Substitutions in a minibinder against Glr1837

Our target is the Glr1837 protein from Gloeobacter.

Target sequence: MSIELTQLLDLPNVYVERQSINELGIFFYLQPLAQEILCPGCGQLTDIQHQARPLQVRDLMMRKKPVFLRIPRRQFYCKACQRYCTEKLEFLDWRRRHTRRFEEDVYERVQHSSLEQIAREEGISPEAVRGIFEHVAVESKKRLGRSKAHQHR

Starting minibinder: MMSKEEYKKELMKELQDLMKEYEELEKNDDGNGGDKDIIEDLLEDILNLIEQLMEIFGDEEVEELRYYYNYFEEKYEERQ

This is the structural model for those sequences.
């Protein structure tokens, strides 16, 4: 465990076990901190870990090198639901392979630069950039709509 | 330290494991919705991993991956 790298990376509920650098970029190998999760289906706590699948997630660049997060994403058994459920990670929207902060950064940059330029800078396809932009746009509308619903004039 | 080639092999192994899991879940799917979200999540993970592999591999190496992508994308759309 690296306390210093964990603090520098600044992601919730994980720690940096190790890192490596290769020609593809900088890799942080993470472990979850929590021993239990809330079941996404019913909200009850479970600590019955069944298995974990390796997950790779792209994060914000460091010194112009791509940053990849490798984390065991865990599957738990929920006694209340009598089925398996996959943990949700706070730094990642469901079913995404880029951190939320990475996708928000791309969304901001598309306001002021072409998809092709951003794709070159990030080493991903223009189609991936477009997909990220569209995803963040949808999520932003959901957050804005909820915020407006709670506001009083 | 992991080389680029070792990393490619690791990701291909992960893809093969996910596809095997999908086959098992699909075979045992009773259609009542108990495993529906898990199967959809797995299909999304498979598609995302294939996309990551295609970015790492060159165009010539992606023909097999494109076949898998089309196959699992169709399976995903059938469940929407």
């Amino acid at each position: 465990m690296s306390i210093e790298l964990t603090q520098l990376l600044d992601l919730p509920n994980v720690y940096v076990e190790r890192q490596s650098i290769n020609e593809l970029g900088i890799f942080f190998y993470l472990q979850p901190l929590a021993q239990e999760i809330l079941c996404p289906g019913c909200g009850q706590l479970t600590d019955i870990q069944h298995q974990a699948r390796p997950l790779q997630v792209r994060d914000l660049m460091m010194r112009k090198k791509p940053v990849f997060l490798r984390i065991p994403r865990r599957q738990f058994y929920c006694k209340a639901c009598q089925r398996y459920c996959t943990e949700k990670l706070e730094f990642l929207d469901w079913r995404r392979r880029h951190t939320r902060r990475f996708e928000e950064d791309v969304y901001e940059r598309v306001q002021h630069s072409s998809l092709e330029q951003i794709a070159r800078e990030e080493g991903i396809s223009p189609e991936a950039v477009r997909g990220i932009f569209e995803h963040v746009a949808v999520e932003s509308k959901k957050r804005l709509g909820r915020s407006k619903a709670h506001q009083h004039r | 330290m992991m080389s680029k080639e070792e990393y490619k092999k690791e990701l291909m192994k992960e893809l093969q494991d996910l596809m095997k899991e999908y086959e098992e879940l699909e075979k045992n799917d009773d259609g009542n919705g108990g495993d529906k979200d898990i199967i959809e999540d797995l299909l999304e993970d498979i598609l995302n991993l294939i996309e990551q592999l295609m970015e790492i591999f060159g165009d010539e190496e992606v023909e097999e991956l494109r076949y898998y992508y089309n196959y699992f994308e169709e399976k995903y759309e059938e469940r929407q």

Every structure and every change in binding here is a computer prediction, and none is a laboratory measurement.

Candidate 1. We begin with K4I and E21V together, and predicted affinity stays about where it was. Both sit in the binder's first helix, where Lys4 rests against the target's Glu23 and Leu24, and Glu21 forms a salt bridge with the target's Arg53. The candidate cannot be placed reliably on the target, so we cannot say what the new side chains do. The starting design remains the parent sequence.

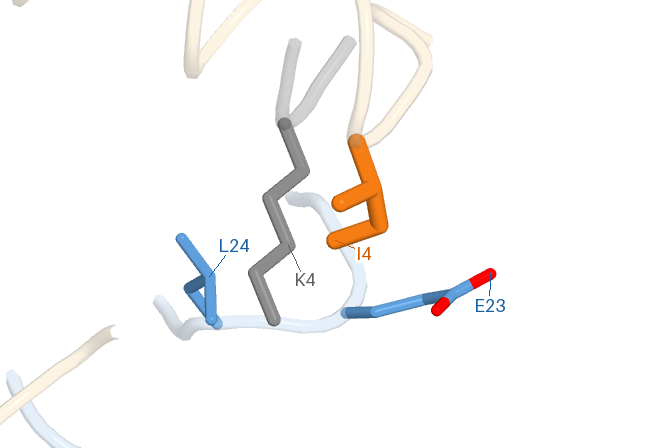
K4I beside the target's Glu23 and Leu24, with the old side chain in gray, the new one in orange and target residues in blue. In every panel, a dashed line is a polar contact in that particular model; the text counts only contacts that most of the models share.

Candidate 2. Versus the parent sequence, E10M is predicted to bind better. Glu10, in the binder's first helix, has no lasting contact with the target, and methionine only grazes the target's Arg70. Meanwhile the binder's Lys4 gains a backbone hydrogen bond to the target's Glu23. Perhaps the helix seats better, though so light a touch explains little. We carry Met10 forward.

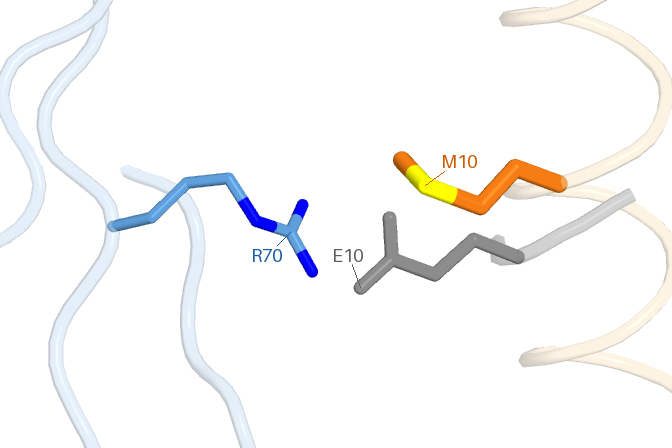
E10M and the target's Arg70.

Candidate 3. Carrying S3T, the binder forms a modelled interaction about as strong as that of the parent sequence. Ser3, in the loop before the first helix, just brushes the target's Glu23, and threonine makes no consistent contact. There seems to be little to lose here, and we keep serine.

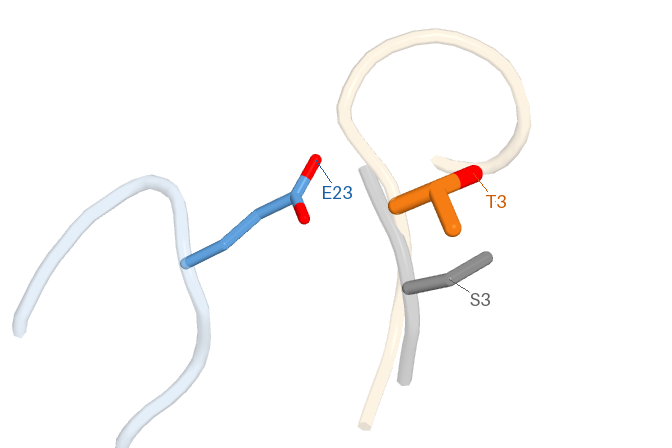
S3T and the target's Glu23.

Candidate 4. With E51D, predicted affinity is essentially retained. Glu51, in the binder's second helix, lies against the target's Arg97 and forms a salt bridge with it. Aspartate, one carbon shorter, loses both contacts, but the binder's Gln52 picks up a hydrogen bond to the same arginine, which may compensate. The parent sequence stands.

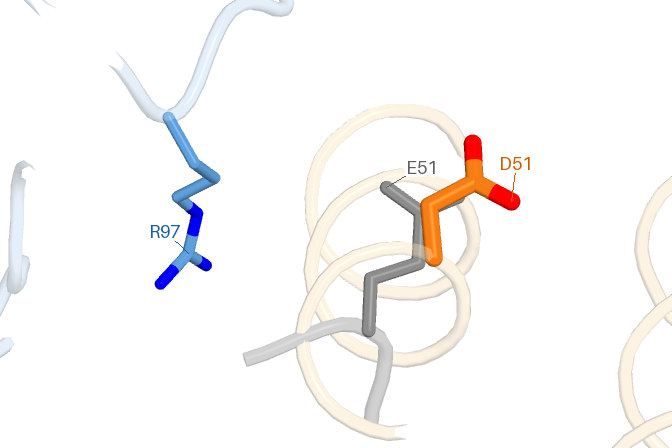
E51D and the target's Arg97.

Candidate 5. Against the parent sequence, Y7D binds worse in the prediction. From the binder's first helix, Tyr7 packs against the target's Leu24 and Phe27 and hydrogen-bonds to its Gln56. With aspartate, no dependable pose emerges. A small, charged side chain is presumably a poor replacement for an aromatic ring on this hydrophobic patch, and Tyr7 stays.

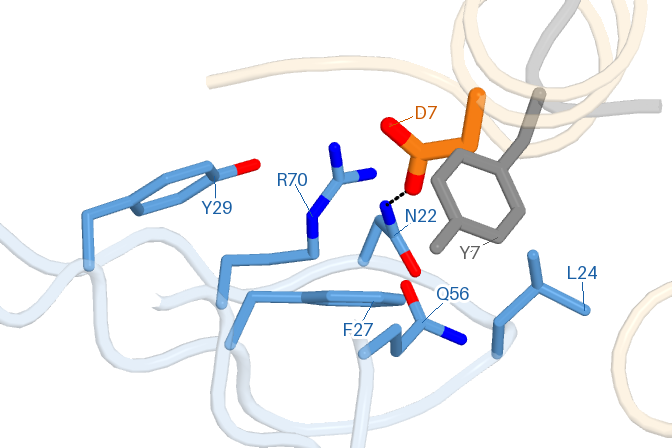
Y7D among the target's Leu24, Phe27, Gln56 and neighboring residues.

Candidate 6. Carrying G34K, the binder is predicted to interact more strongly than the parent sequence. Gly34, in the loop leading into the binder's second helix, hardly reaches the target's Tyr84. Lysine packs against that strand residue, and their backbones now share a hydrogen bond. Replacing a flexible glycine may help the loop settle along the strand, even though the binder's Lys36 comes close to the like-charged Arg83 of the target. Lys34 joins the parent sequence.

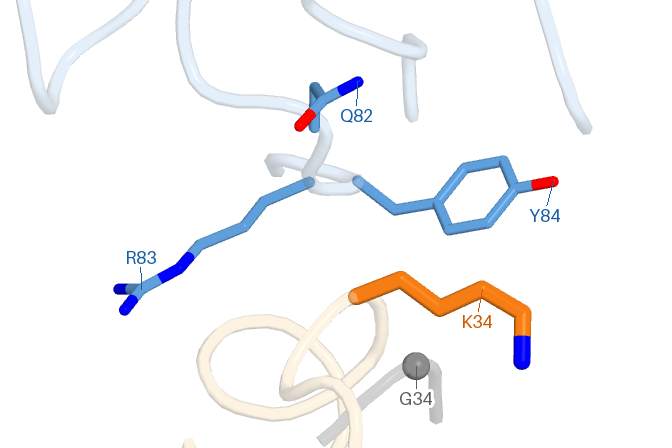
G34K alongside the target's Gln82, Arg83 and Tyr84.

Candidate 7. For I38Y with E44D, both in the second helix, computed affinity holds roughly steady. The binder's Ile38 packs against the target's Gln75, Tyr84 and Cys85. Tyrosine gives up Cys85 but adds hydrogen bonds to the target's Gln51 and Arg53. At position 44, aspartate still touches the target's Arg95 but loses glutamate's salt bridge.

Elsewhere, the binder's Asp45 gains a salt bridge to the target's Arg97, while the Lys4 backbone bond and the Lys34 contacts with Tyr84 disappear. Gains and losses may cancel, and we adopt neither substitution.

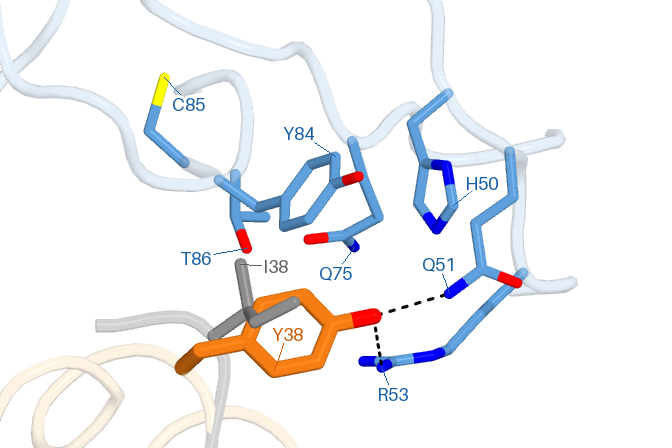
I38Y among target residues including Gln51, Arg53, Gln75, Tyr84 and Cys85.

Candidate 8. Compared with the parent sequence, I38E is expected to bind worse. Glutamate makes a salt bridge with the target's Arg53 but abandons isoleucine's packing on Gln75, Tyr84 and Cys85. The binder's Lys4 and Lys34 lose the same contacts as in the previous candidate. Since tyrosine preserves much of the packing and glutamate does not, covering this surface probably matters more than adding an ion pair. We keep Ile38.

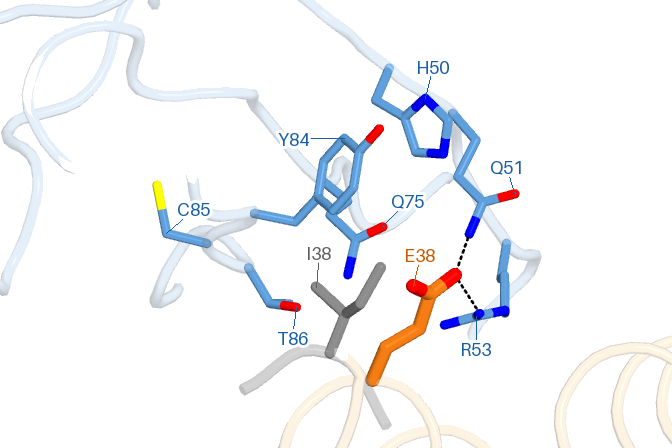
I38E with the target's Arg53, Gln75, Tyr84, Cys85 and nearby residues.

Candidate 9. Carrying K34E, the binder roughly matches the parent sequence in predicted binding. Glutamate reverses the charge at this loop position, yet keeps both the backbone hydrogen bond and the packing with the target's Tyr84. This suggests that the earlier gain owes more to loop shape and side-chain packing than to positive charge. Lys34 remains.

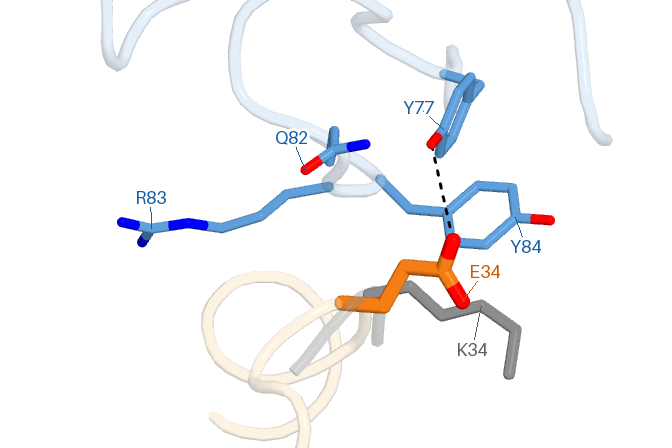
K34E near the target's Tyr77, Gln82, Arg83 and Tyr84.

Candidate 10. With S3T and G33P combined, predicted affinity is about unchanged. Both are in binder loops at the fringe of the interface. Threonine skims the target's Glu23 here, as serine does, and proline skims the target's Arg83, as glycine does. With the contacts so similar the result is unsurprising, and neither substitution is kept.

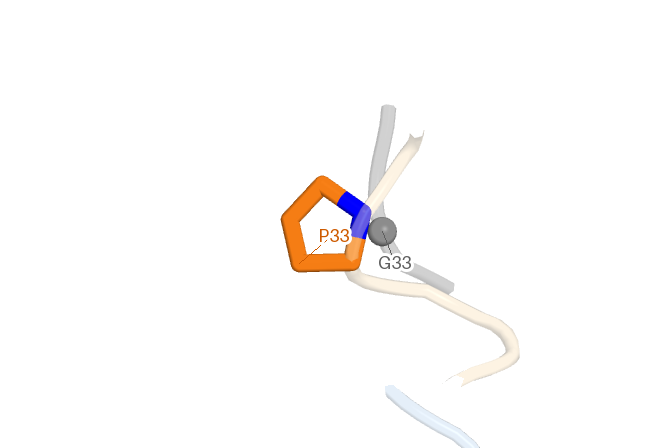
G33P, with no target residue near enough to draw.

Candidate 11. Versus the parent sequence, D37V is modelled as the weaker binder. Asp37, early in the binder's second helix, forms a salt bridge with the target's Arg83. Valine cannot pair with that charge and only brushes Arg83 and Tyr84. The binder's Lys4 also loses its backbone bond. Lys36 of the binder no longer crowds Arg83, but that relief apparently does not cover the losses. Asp37 stays.

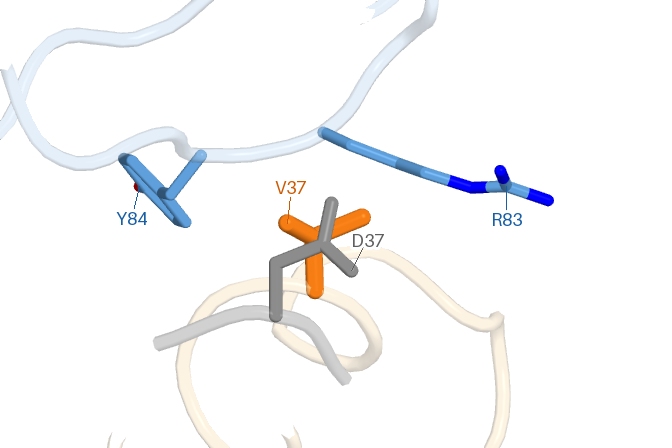
D37V facing the target's Arg83 and Tyr84.

Candidate 12. Carrying L42M, the binder has a computed interaction on a par with the parent sequence. Leu42, in the second helix, leans on the target's Arg53, and methionine does likewise. Arginine has a hydrocarbon stem as well as a charged tip, so either nonpolar side chain can plausibly serve. We retain leucine.

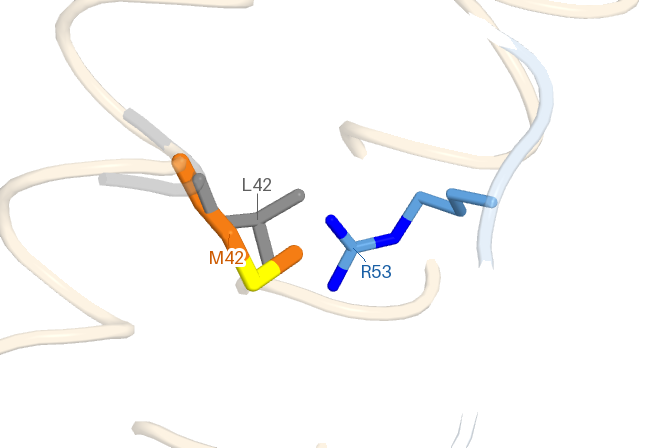
L42M and the target's Arg53.

Candidate 13. With E14M, predicted affinity falls. Glu14, in the binder's first helix, packs on the target's Pro54 and forms a salt bridge with its Arg70. Methionine preserves only the packing. Farther off, the binder's Gln52 gains contact with the target's Arg97, and the binder's Glu55 loses contact with the target's Ile124. The missing charge pair is the likeliest cause, and Glu14 stays.

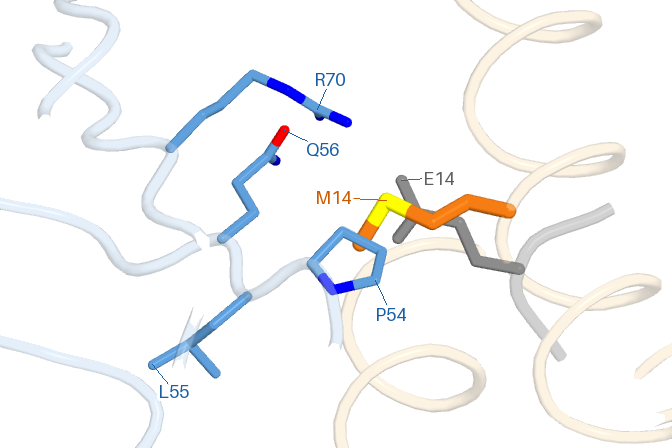
E14M with the target's Pro54, Leu55, Gln56 and Arg70.

Candidate 14. Relative to the parent sequence, M2K is predicted to bind about equally well. Met2, in the binder's opening loop, lightly touches the target's Asn22 and Glu23. Lysine finds no stable partner, despite that acidic residue, and the binder's Met1 comes off Asn22. These terminal contacts appear to count for little, and the parent sequence is unchanged.

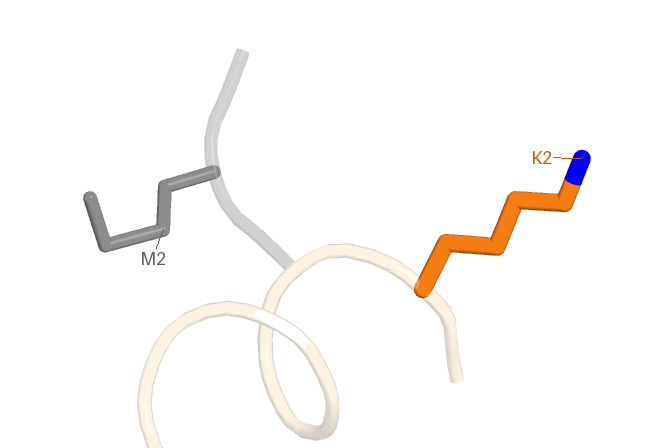
M2K, with the old binder superimposed on the new pose and no target residue near enough to draw.

Candidate 15. Carrying M10W and E44D, the binder is predicted to hold the target about as well as the parent sequence does. In that sequence Met10 now packs on the target's Arg70, and the bulkier tryptophan does the same. Asp44 again touches the target's Arg95 without a salt bridge, and the binder's Lys36 is no longer close to the target's Arg83. The bridge from position 44 may be dispensable, although paired substitutions can mask each other. Neither goes forward.

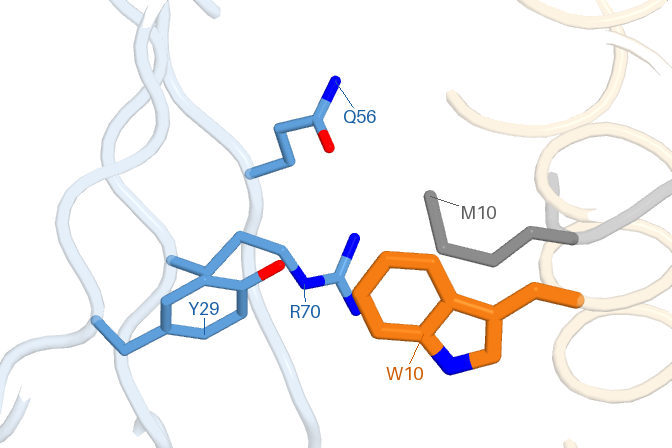
M10W near the target's Tyr29, Gln56 and Arg70.

Candidate 16. For G33P alone, modelled affinity stays much the same. Like glycine, proline at this binder loop position makes only glancing contact with the target's Arg83. The loop seems to accept a stiffer residue without profiting from it, as it does alongside S3T. We keep Gly33.

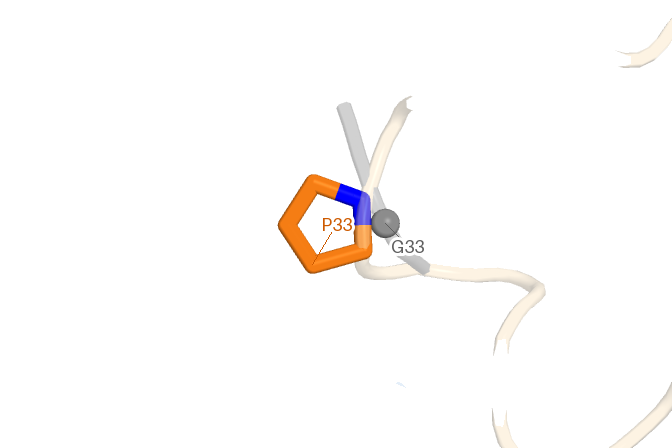
G33P in the binder's loop, with no target residue within drawing range.

Candidate 17. Versus the parent sequence, K4I with E44G is predicted to bind far better. In the first helix, Ile4 keeps lysine's backbone hydrogen bond to the target's Glu23 and its packing on Leu24. In the second, Gly44 gives up glutamate's packing and salt bridge with the target's Arg95, scarcely touching it. The binder's Gln52 gains a hydrogen bond to the target's Gln56.

Isoleucine may suit Leu24 better, and glycine may leave room around Arg95, but these contacts do not explain so large a gain. Neither substitution is tested alone, and K4I shows no gain when paired with E21V, so we cannot divide the credit. Both enter the parent sequence.

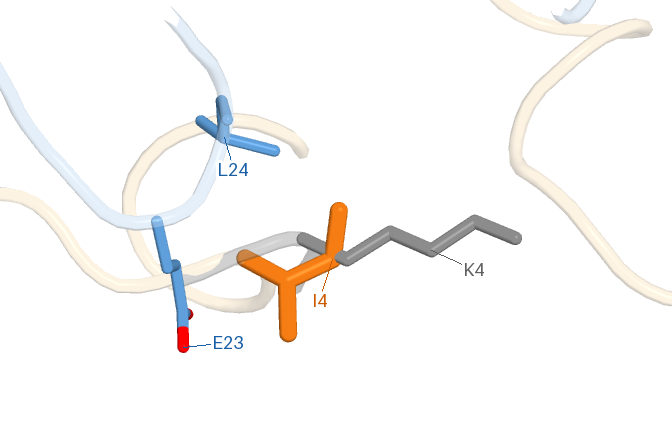
K4I next to the target's Glu23 and Leu24.

Candidate 18. Carrying E55D, the binder forms a weaker predicted interaction than the parent sequence. Glu55, in the second helix, makes a salt bridge with the target's Arg97 and packs on its Ile124. Aspartate loses both and hydrogen-bonds to the target's Ser125 instead, while the binder's Asp41 gains packing on the target's Trp94. The charge is the same, so the shorter reach is probably responsible. We keep Glu55.

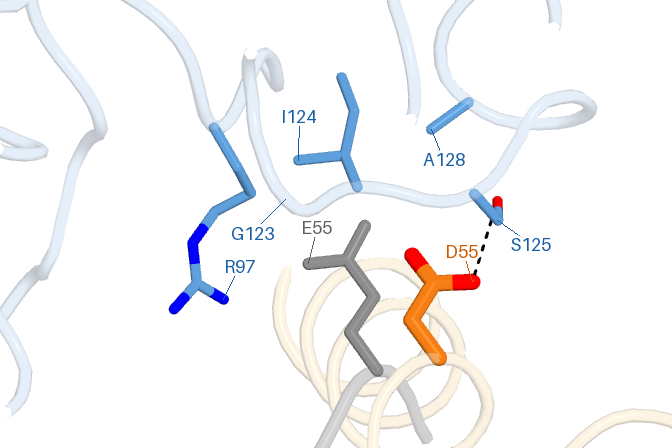
E55D with the target's Arg97, Ile124, Ser125 and neighboring residues.

The best design overall is candidate 17, which differs from the start by K4I, E10M, G34K and E44G. It is predicted to bind far better than the starting design, with a confidently modelled interface.

Final sequence: MMSIEEYKKMLMKELQDLMKEYEELEKNDDGNGKDKDIIEDLLGDILNLIEQLMEIFGDEEVEELRYYYNYFEEKYEERQ

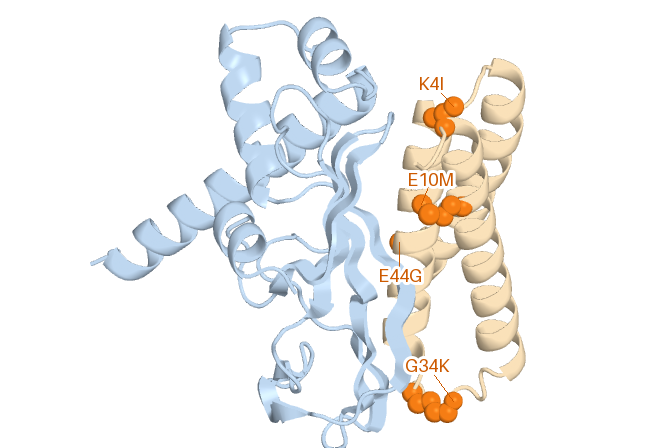
The whole final complex, with the target in pale blue, the binder in pale orange and side chains that differ from the start as orange spheres.

So what does this target want? The predictions favor acidic binder residues facing its arginines. Glu14 pairs with the target's Arg70, Asp37 with Arg83 and Glu55 with Arg97, and the replacement tried at each weakens predicted binding. The binder's Glu21, Asp45, Glu40 and Asp41 add salt bridges to the target's Arg53, Arg73 and Arg95, though none is tested alone. Not every bridge appears necessary: position 51 tolerates aspartate, and the best design has glycine at 44.

The predictions also favor packing among those charges. That means the binder's aromatic Tyr7 on the target's Leu24 and Phe27, and a large uncharged residue at 38 against Gln75 and Tyr84. Methionine is preferred to glutamate at binder position 10, and either lysine or glutamate serves at 34, where the backbone meets the target's Tyr84. Ile4 and Gly44 are supported only as a pair, while the substitutions tried at 2, 3, 33 and 42 make little difference.

What the predictions advise against is putting an acid at binder position 7 or 38, trading the charge at 14 or 37 for a nonpolar side chain, and shortening the glutamate at 55.